Biochemist: The target is a nuclear transport factor 2 family protein from Streptomyces: MPEKNVDDIEALLVDGDHAVMLGRFTRVAKGTGRTFMTPIAMHLQVAGDKIVKLHPYEDTLAVAEAYAE

The starting nanobody, numbered sequentially like the target, is: QVQLQESGGGLVQAGGSLRLSCAASGRTSSLNAMGWFRQAPGKEREFVAAIILSFGMPKYVDSVKGRFTISRDNSKNTVYLEMNSLKPEDTAVYYCGASSHSHVRLSRVDSYNYWGQGTQVTVSS

Modelled complex:
Amino acid sequence: MPEKNVDDIEALLVDGDHAVMLGRFTRVAKGTGRTFMTPIAMHLQVAGDKIVKLHPYEDTLAVAEAYAE
Amino acid sequence: QVQLQESGGGLVQAGGSLRLSCAASGRTSSLNAMGWFRQAPGKEREFVAAIILSFGMPKYVDSVKGRFTISRDNSKNTVYLEMNSLKPEDTAVYYCGASSHSHVRLSRVDSYNYWGQGTQVTVSS
């Protein structure tokens, strides 16, 4: 997986087998070349040592604007 | 109850490399994050790098990005800090911290409730 994006996690919240990582992702939009930043919450559920669910929440307007021509 | 033991410090020439280790023992299943902080003489302890243990997600202070890599081996309850392209300004005592808190600010000293004794890193020009 190409690893040119910047992930900056600020905080971790844990409740049982659920976790939320809070931070910011910086990306370069393919096609336009625009750099954008989105705040992110990553909701994860763990069973043993495996991630069984992962649900990212991001600023979809920021993403859409970065890709818009 | 968690005990942390750092190792791997030493004297190295500028441009050189060192690998620090921090082994955790005791009730390690309660740990959510581990990290490295450093303190130079006359300065406050500052954040270097941290990792979320269950997910392997790292965070770095800007001045070490691209030069330092934090990693973990959960089977050994150990985190590592691989330090490359070392500069004299990296000279400090490096402390391993661990957090069992359910609310962790990764770069904040006060999020870490267990600490090692520190290991000296000296980078000569």

Structural biologist: Every structure and binding effect we discuss is computed rather than measured.

Biochemist: What happens with Phe55→Trp and Val104→Phe in the nanobody?

Structural biologist: Phe55, in CDR2, rests against target Ala19, Met21, Leu44, Val46 and Ile51. Val104, in CDR3, forms a backbone hydrogen bond with target Leu12. The variant ranks far worse, with no reliable pose. Both side chains grow, so crowding is plausible.

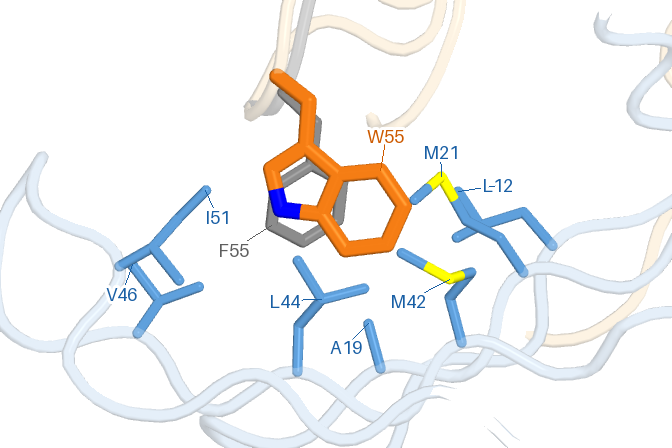
Phe55→Trp overlaid on the parent's pose near target Met21 and Leu44, with the old side chain gray, the new orange and target residues blue. Only one of the repeated predictions is pictured each time, with dashes for its possible hydrogen bonds; the text follows the consensus of the predictions, so the two can differ.

Biochemist: And Phe55→Ile with Lys59→Arg?

Structural biologist: Phe55 covers that hydrophobic patch, while Lys59 in CDR2 forms salt bridges with target Asp8 and Glu10. This pair underperforms badly in silico and cannot be placed confidently. Arginine keeps the charge, so shape may matter at either site.

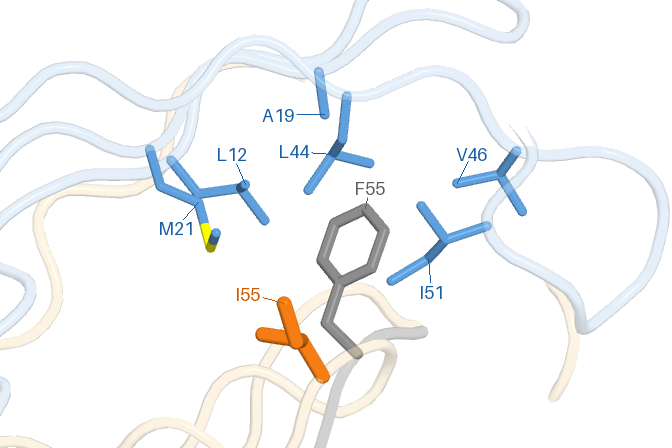
Phe55→Ile near target Met21, Leu44 and Ile51.

Biochemist: What about Lys59→Arg with Leu106→Arg?

Structural biologist: Lys59 holds those salt bridges. Leu106, in CDR3, touches target Ile9 and Glu10 and bonds backbone to backbone with the latter. The calculation strongly disfavors the change, leaving the pose uncertain. Extra positive charge apparently isn't enough, even beside acidic residues.

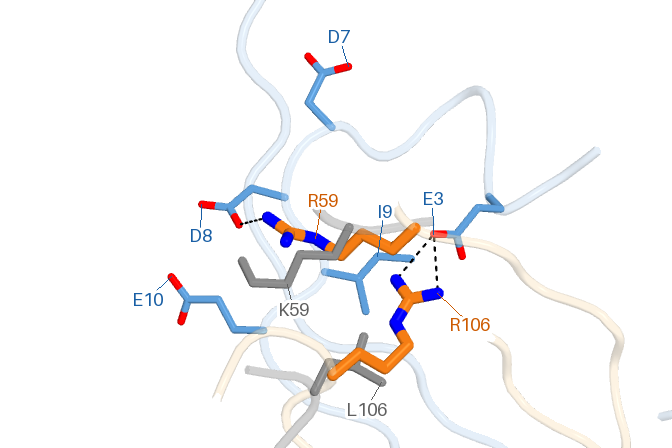
Lys59→Arg and Leu106→Arg near target Asp8, Ile9 and Glu10.

Biochemist: How do Phe55→Leu, Met57→Ser and Ser102→Asn fare?

Structural biologist: Beside Phe55's patch, Met57 contacts target Ile9 and Met21. In CDR3, Ser102 hydrogen-bonds to the backbone of target Val14. The design comes out behind in the prediction. Asn102 keeps that bond and leans against Val14, but Leu55 loses target Ala19 and Val46, and Ser57 loses Met21. Thinner hydrophobic coverage may be the cost.

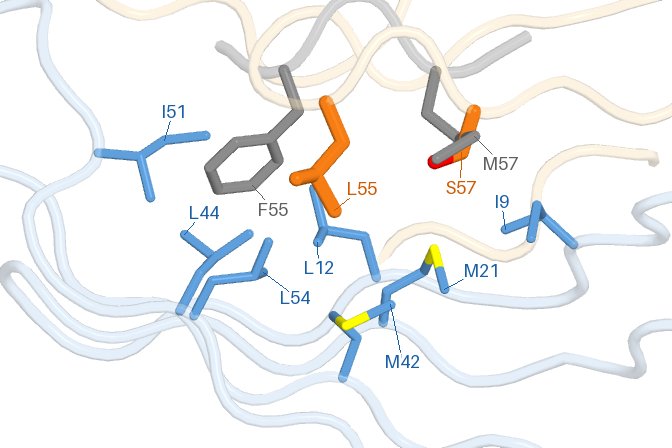
Phe55→Leu and Met57→Ser near target Ile9, Met21 and Leu44.

Biochemist: Next come Phe55→Tyr, Ser102→His and Leu106→Arg.

Structural biologist: The originals supply the patch contact and backbone bonds to target Val14 and Glu10. The replacements rank much worse, without a credible binding mode. Burying tyrosine's hydroxyl could be costly, though either CDR3 mutation might be responsible.

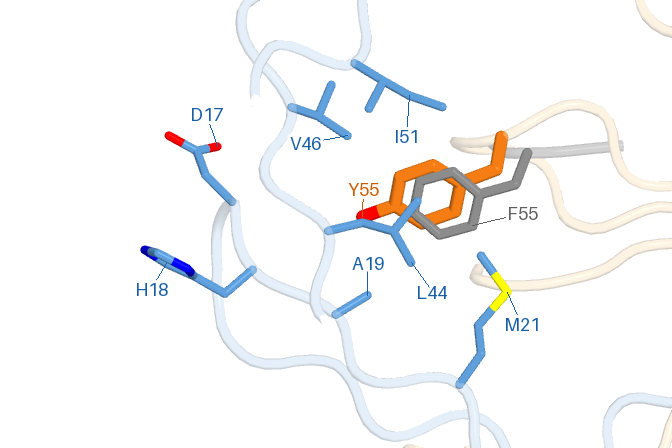
Phe55→Tyr near target Ala19, Met21 and Val46.

Biochemist: What of Ile52→Arg, Val104→Leu and Leu106→Ala?

Structural biologist: Ile52, in CDR2, sits against target Leu12 and Met21, while Val104 and Leu106 pair with the target strand at Leu12 and Glu10. The variant falls far behind in the prediction, and no dependable pose emerges. Arginine probably suits that greasy spot poorly, and alanine offers little packing.

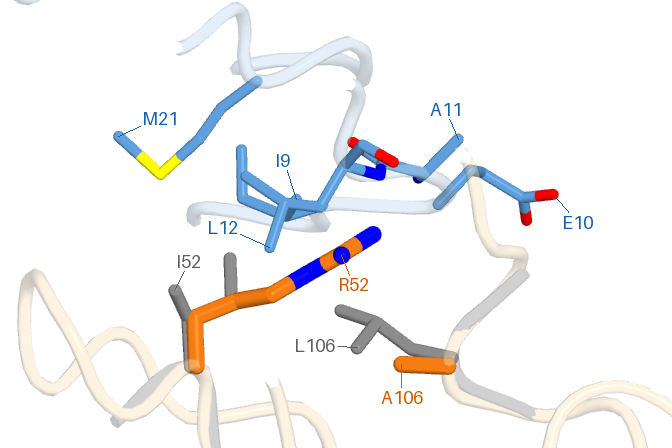
Ile52→Arg and Leu106→Ala overlaid on the parent's pose near target Ile9, Leu12 and Met21.

Biochemist: And Arg105→Lys with Leu106→Ile?

Structural biologist: Arg105 only grazes target Glu10 and Ala11, and Leu106 lies against Ile9 and Glu10. The ranking is about level, so the parent stays. Lys105 remains peripheral, and Ile106 keeps the backbone bond while packing on target Ala11 instead. Phe55 trades target Ile51 for Leu12, Val20 and Met42, and Lys59 loses its Glu10 salt bridge. Gains and losses may cancel.

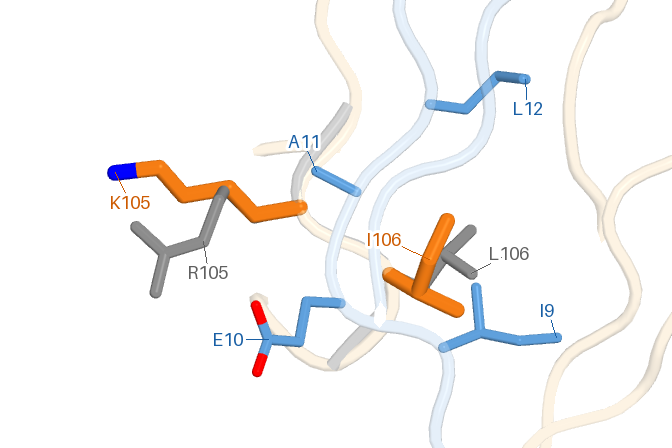
Leu106→Ile and Arg105→Lys near target Glu10 and Ala11.

Biochemist: What do Asn32→Lys, Phe55→Tyr and Val104→Tyr do?

Structural biologist: Asn32, in CDR1, touches target Val14, Phe55 covers the patch, and Val104 pairs with target Leu12. The trio is heavily disfavored by the calculation, with no settled placement. Added bulk may obstruct the approach.

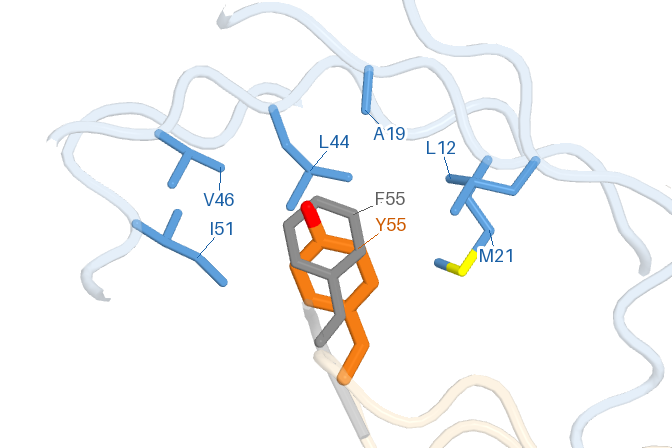
Phe55→Tyr near target Leu12, Met21 and Leu44.

Biochemist: How about Ile52→Met and Ser102→Tyr?

Structural biologist: Ile52 meets target Leu12 and Met21, and Ser102 bonds to Val14. This design underperforms by a wide margin in silico, its pose unresolved. Methionine is hydrophobic too, so its shape or tyrosine's size may be the problem.

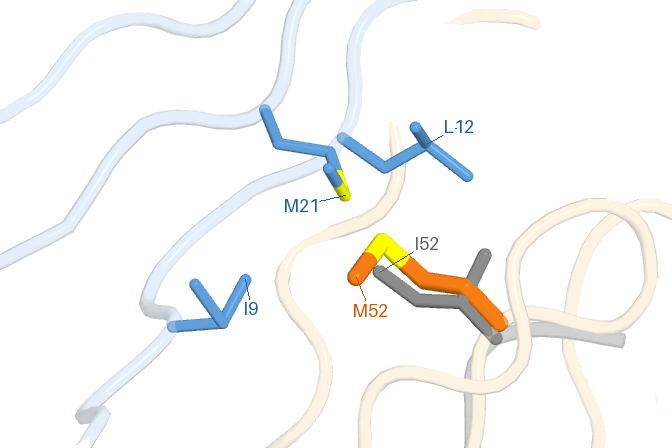
Ile52→Met near target Ile9, Leu12 and Met21.

Biochemist: Then Asn32→Asp with Phe55→Arg?

Structural biologist: Both originals touch nonpolar target residues, Val14 and the Met21 patch respectively. The result ranks far worse and lacks a trustworthy pose. Desolvating these particular charged groups could be expensive, but I can't separate their effects.

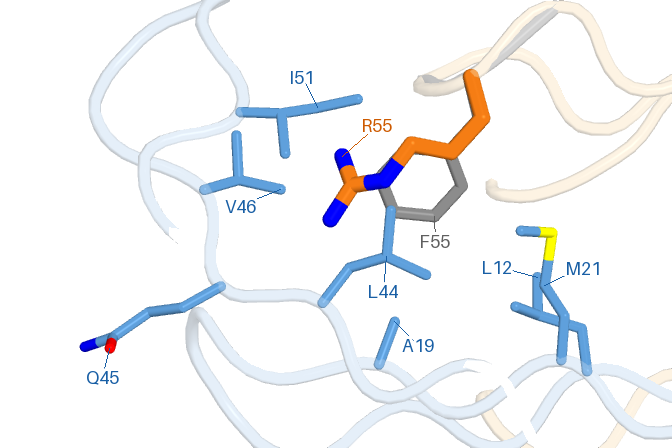
Phe55→Arg overlaid on the parent's pose near target Met21, Leu44 and Val46.

Biochemist: And Asn32→Leu, Phe55→Tyr and Leu106→Asn?

Structural biologist: These positions contact target Val14, the patch, and Ile9 and Glu10, respectively. The combination comes out far behind in the prediction, with no convincing complex. Tyr55 recurs in poorly ranked designs, though never alone, and Asn106 gives up a hydrophobic side chain.

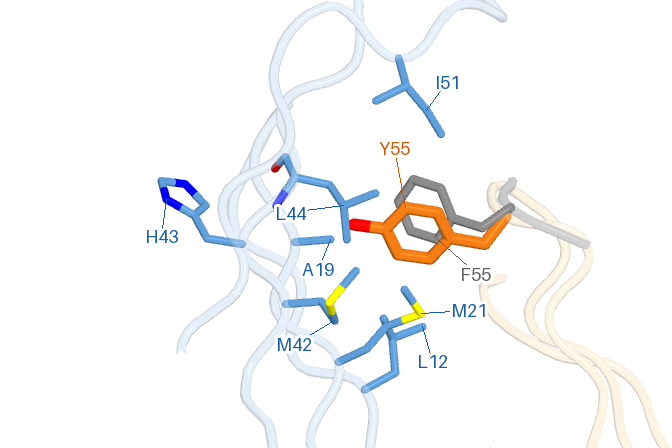
Phe55→Tyr overlaid on the parent's pose near target Met21, Leu44 and Ile51.

Biochemist: What happens with Ser54→Ile and Val104→Thr?

Structural biologist: Ser54, in CDR2, has no steady target contact, and Val104 bonds to target Leu12. The pair outperforms the parent in silico and replaces it. Ile54 reaches target Val46 and Ile51, Phe55 gains target Leu54, and Thr104 preserves the backbone bond. Wider hydrophobic coverage is a likely reason, though threonine, a good strand former shaped like valine, may contribute.

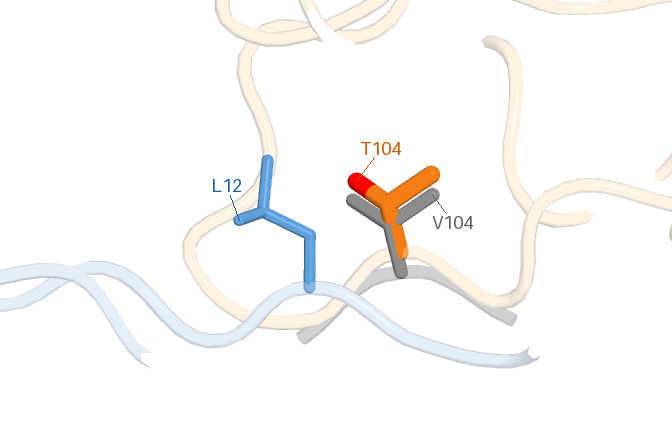
Val104→Thr beside target Leu12.

Biochemist: On that parent, what about Ile52→Val, Phe55→Lys and Pro58→Thr?

Structural biologist: Ile52 touches target Leu12 and Met21, Phe55 now touches Met21, Leu44, Ile51 and Leu54, and Pro58 has no lasting contact. The calculation finds little difference, so the parent is kept. Val52 retains its partners, and Lys55 loses only Leu44, perhaps because its aliphatic stem substitutes for the ring. Thr58 adds a backbone bond to target Ile9, Met57 reaches target Phe25, and Lys59 settles against Ile9 and Glu10, which may compensate.

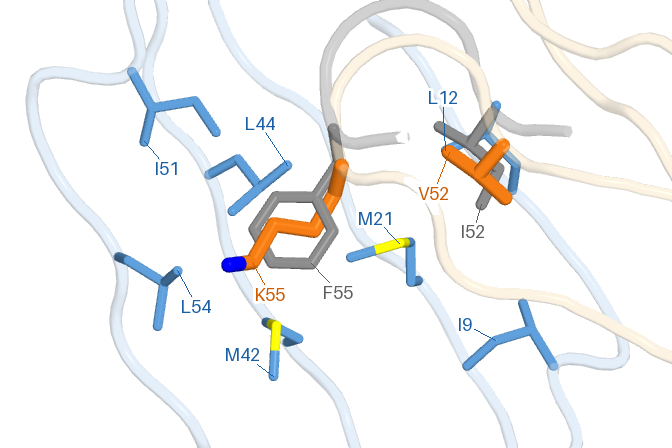
Phe55→Lys and Ile52→Val near target Leu12, Met21 and Leu54.

Biochemist: And Ile52→Leu with Leu106→Tyr?

Structural biologist: Ile52 has those same neighbors, while Leu106 touches target Ile9 and bonds to Glu10. The variant ranks much worse and cannot be positioned with confidence. Position 52 may prefer beta-branching, or tyrosine may be too large at 106.

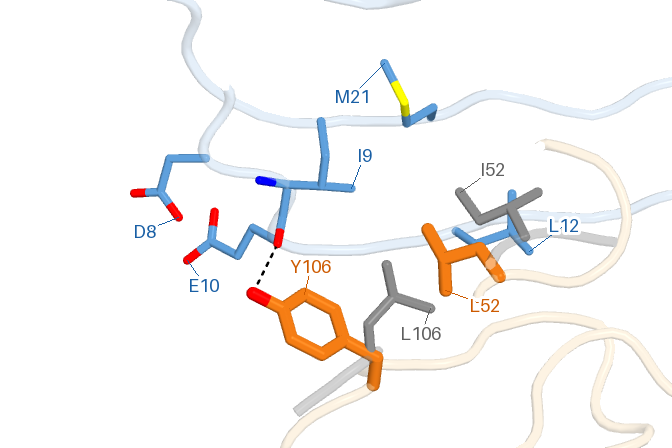
Ile52→Leu and Leu106→Tyr near target Ile9, Glu10 and Leu12.

Biochemist: How do Ile52→Val, Met57→Ala and His103→Val compare?

Structural biologist: Ile52 contacts target Leu12 and Met21, Met57 contacts Ile9, and His103 in CDR3 contacts Leu13. This design comes out ahead in the prediction and becomes the parent. Val52 and Ala57 keep those contacts, while Val103 merely brushes target Leu12. Pro58 gains a backbone bond to target Ile9, and Lys59 packs against Ile9 and Glu10, though Phe55 loses Ile51. Smaller side chains may let CDR2 sit closer to the strand, but no single mutation earns the credit.

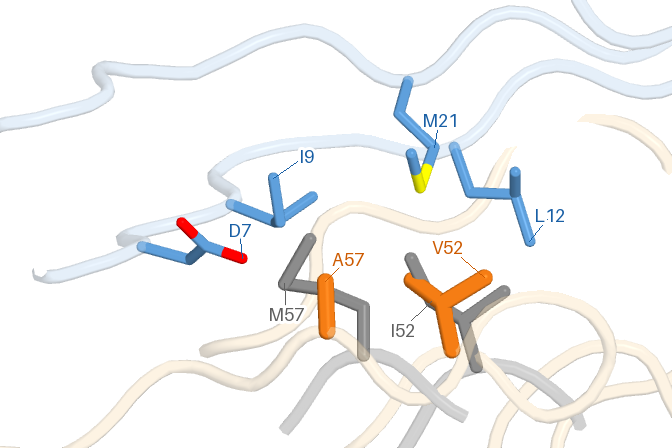
Ile52→Val and Met57→Ala near target Ile9, Leu12 and Met21.

Biochemist: What about Pro58→Ala, Thr104→Lys and Leu106→Pro?

Structural biologist: The originals make backbone bonds to target Ile9, Leu12 and Glu10, respectively. The calculation strongly disfavors this round. All those bonds vanish, although Pro106 still touches target Ile9 and Glu10. Asn32, Val52 and Phe55 find new neighbors, while Ile54 loses target Val46 and Ala57 loses Ile9. Proline lacks an amide hydrogen, so it may disrupt the strand pairing.

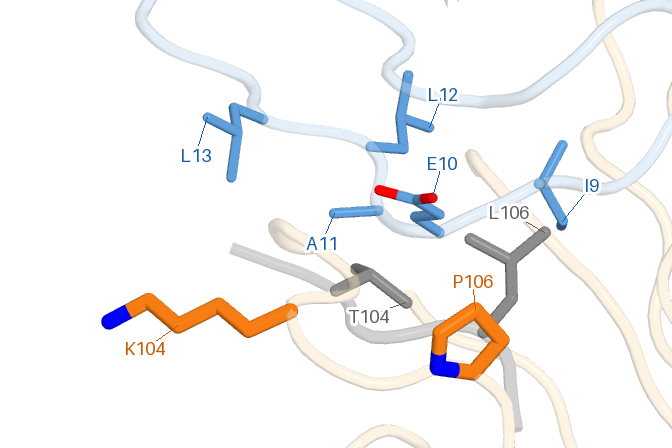
Leu106→Pro and Thr104→Lys near target Ile9, Glu10 and Leu12.

Biochemist: And Ser99→Asn, Ser102→Lys and Thr104→Ile?

Structural biologist: Ser99, in CDR3, makes no stable target contact, while Ser102 and Thr104 bond to target Val14 and Leu12. The variant underperforms in silico, so the parent stays. Asn99 remains uninvolved and both bonds survive. Ile104 even adds packing on target Leu12, Val103 on Leu13, and Phe55 on Ile51. The contacts don't explain the drop.

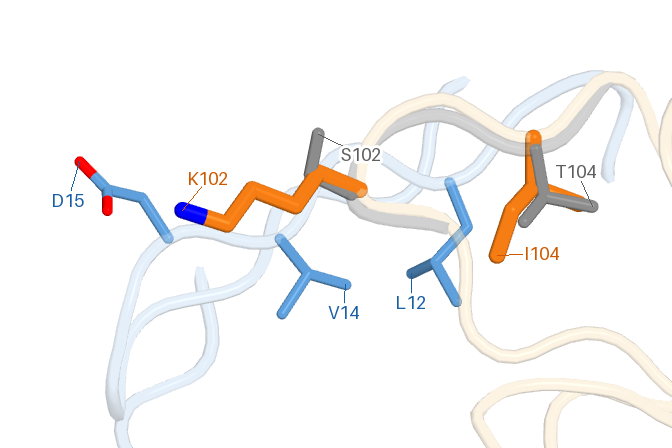
Ser102→Lys and Thr104→Ile near target Leu12, Val14 and Asp15.

Biochemist: Which design is best overall?

Structural biologist: The one carrying Ile52→Val, Ser54→Ile, Met57→Ala, His103→Val and Val104→Thr. It ranks far better than the start, with a moderately confident predicted interface: QVQLQESGGGLVQAGGSLRLSCAASGRTSSLNAMGWFRQAPGKEREFVAAIVLIFGAPKYVDSVKGRFTISRDNSKNTVYLEMNSLKPEDTAVYYCGASSHSVTRLSRVDSYNYWGQGTQVTVSS

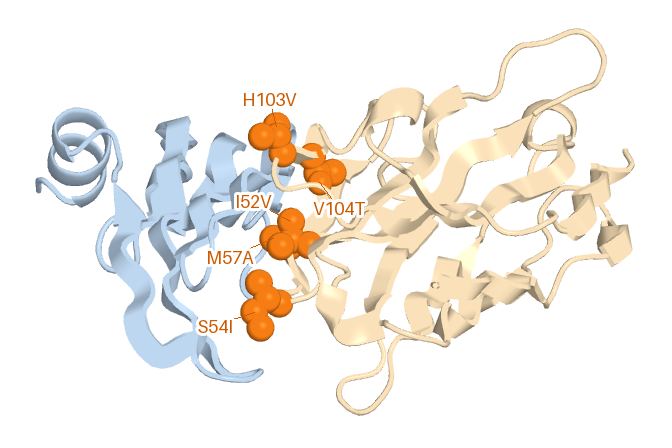
The final complex, with the target pale blue, the nanobody pale orange and side chains that differ from the start as orange spheres.

Biochemist: So what does this target want from a binder?

Structural biologist: The predictions favor backbone pairing along its strand, with nanobody Pro58, Leu106, Thr104 and Ser102 bonding to target Ile9, Glu10, Leu12 and Val14. That goes with small residues at 57 and 102, threonine or valine at 104, and leucine or isoleucine at 106.

They also favor hydrophobic cover from CDR2: a compact, beta-branched residue at 52 against target Leu12 and Met21, isoleucine at 54 against Val46 and Ile51, and phenylalanine at 55 over Met21, Leu44 and Leu54, though lysine is tolerated there in one combination. Nanobody Lys59 complements target Asp8 and Glu10, and Asn32 rests on Val14.

The calculations argue against larger side chains at 102 and 104, larger rings at 55, arginine at 59, and proline, polar or bulky residues at 106. Every round combines mutations, so these preferences remain inferences.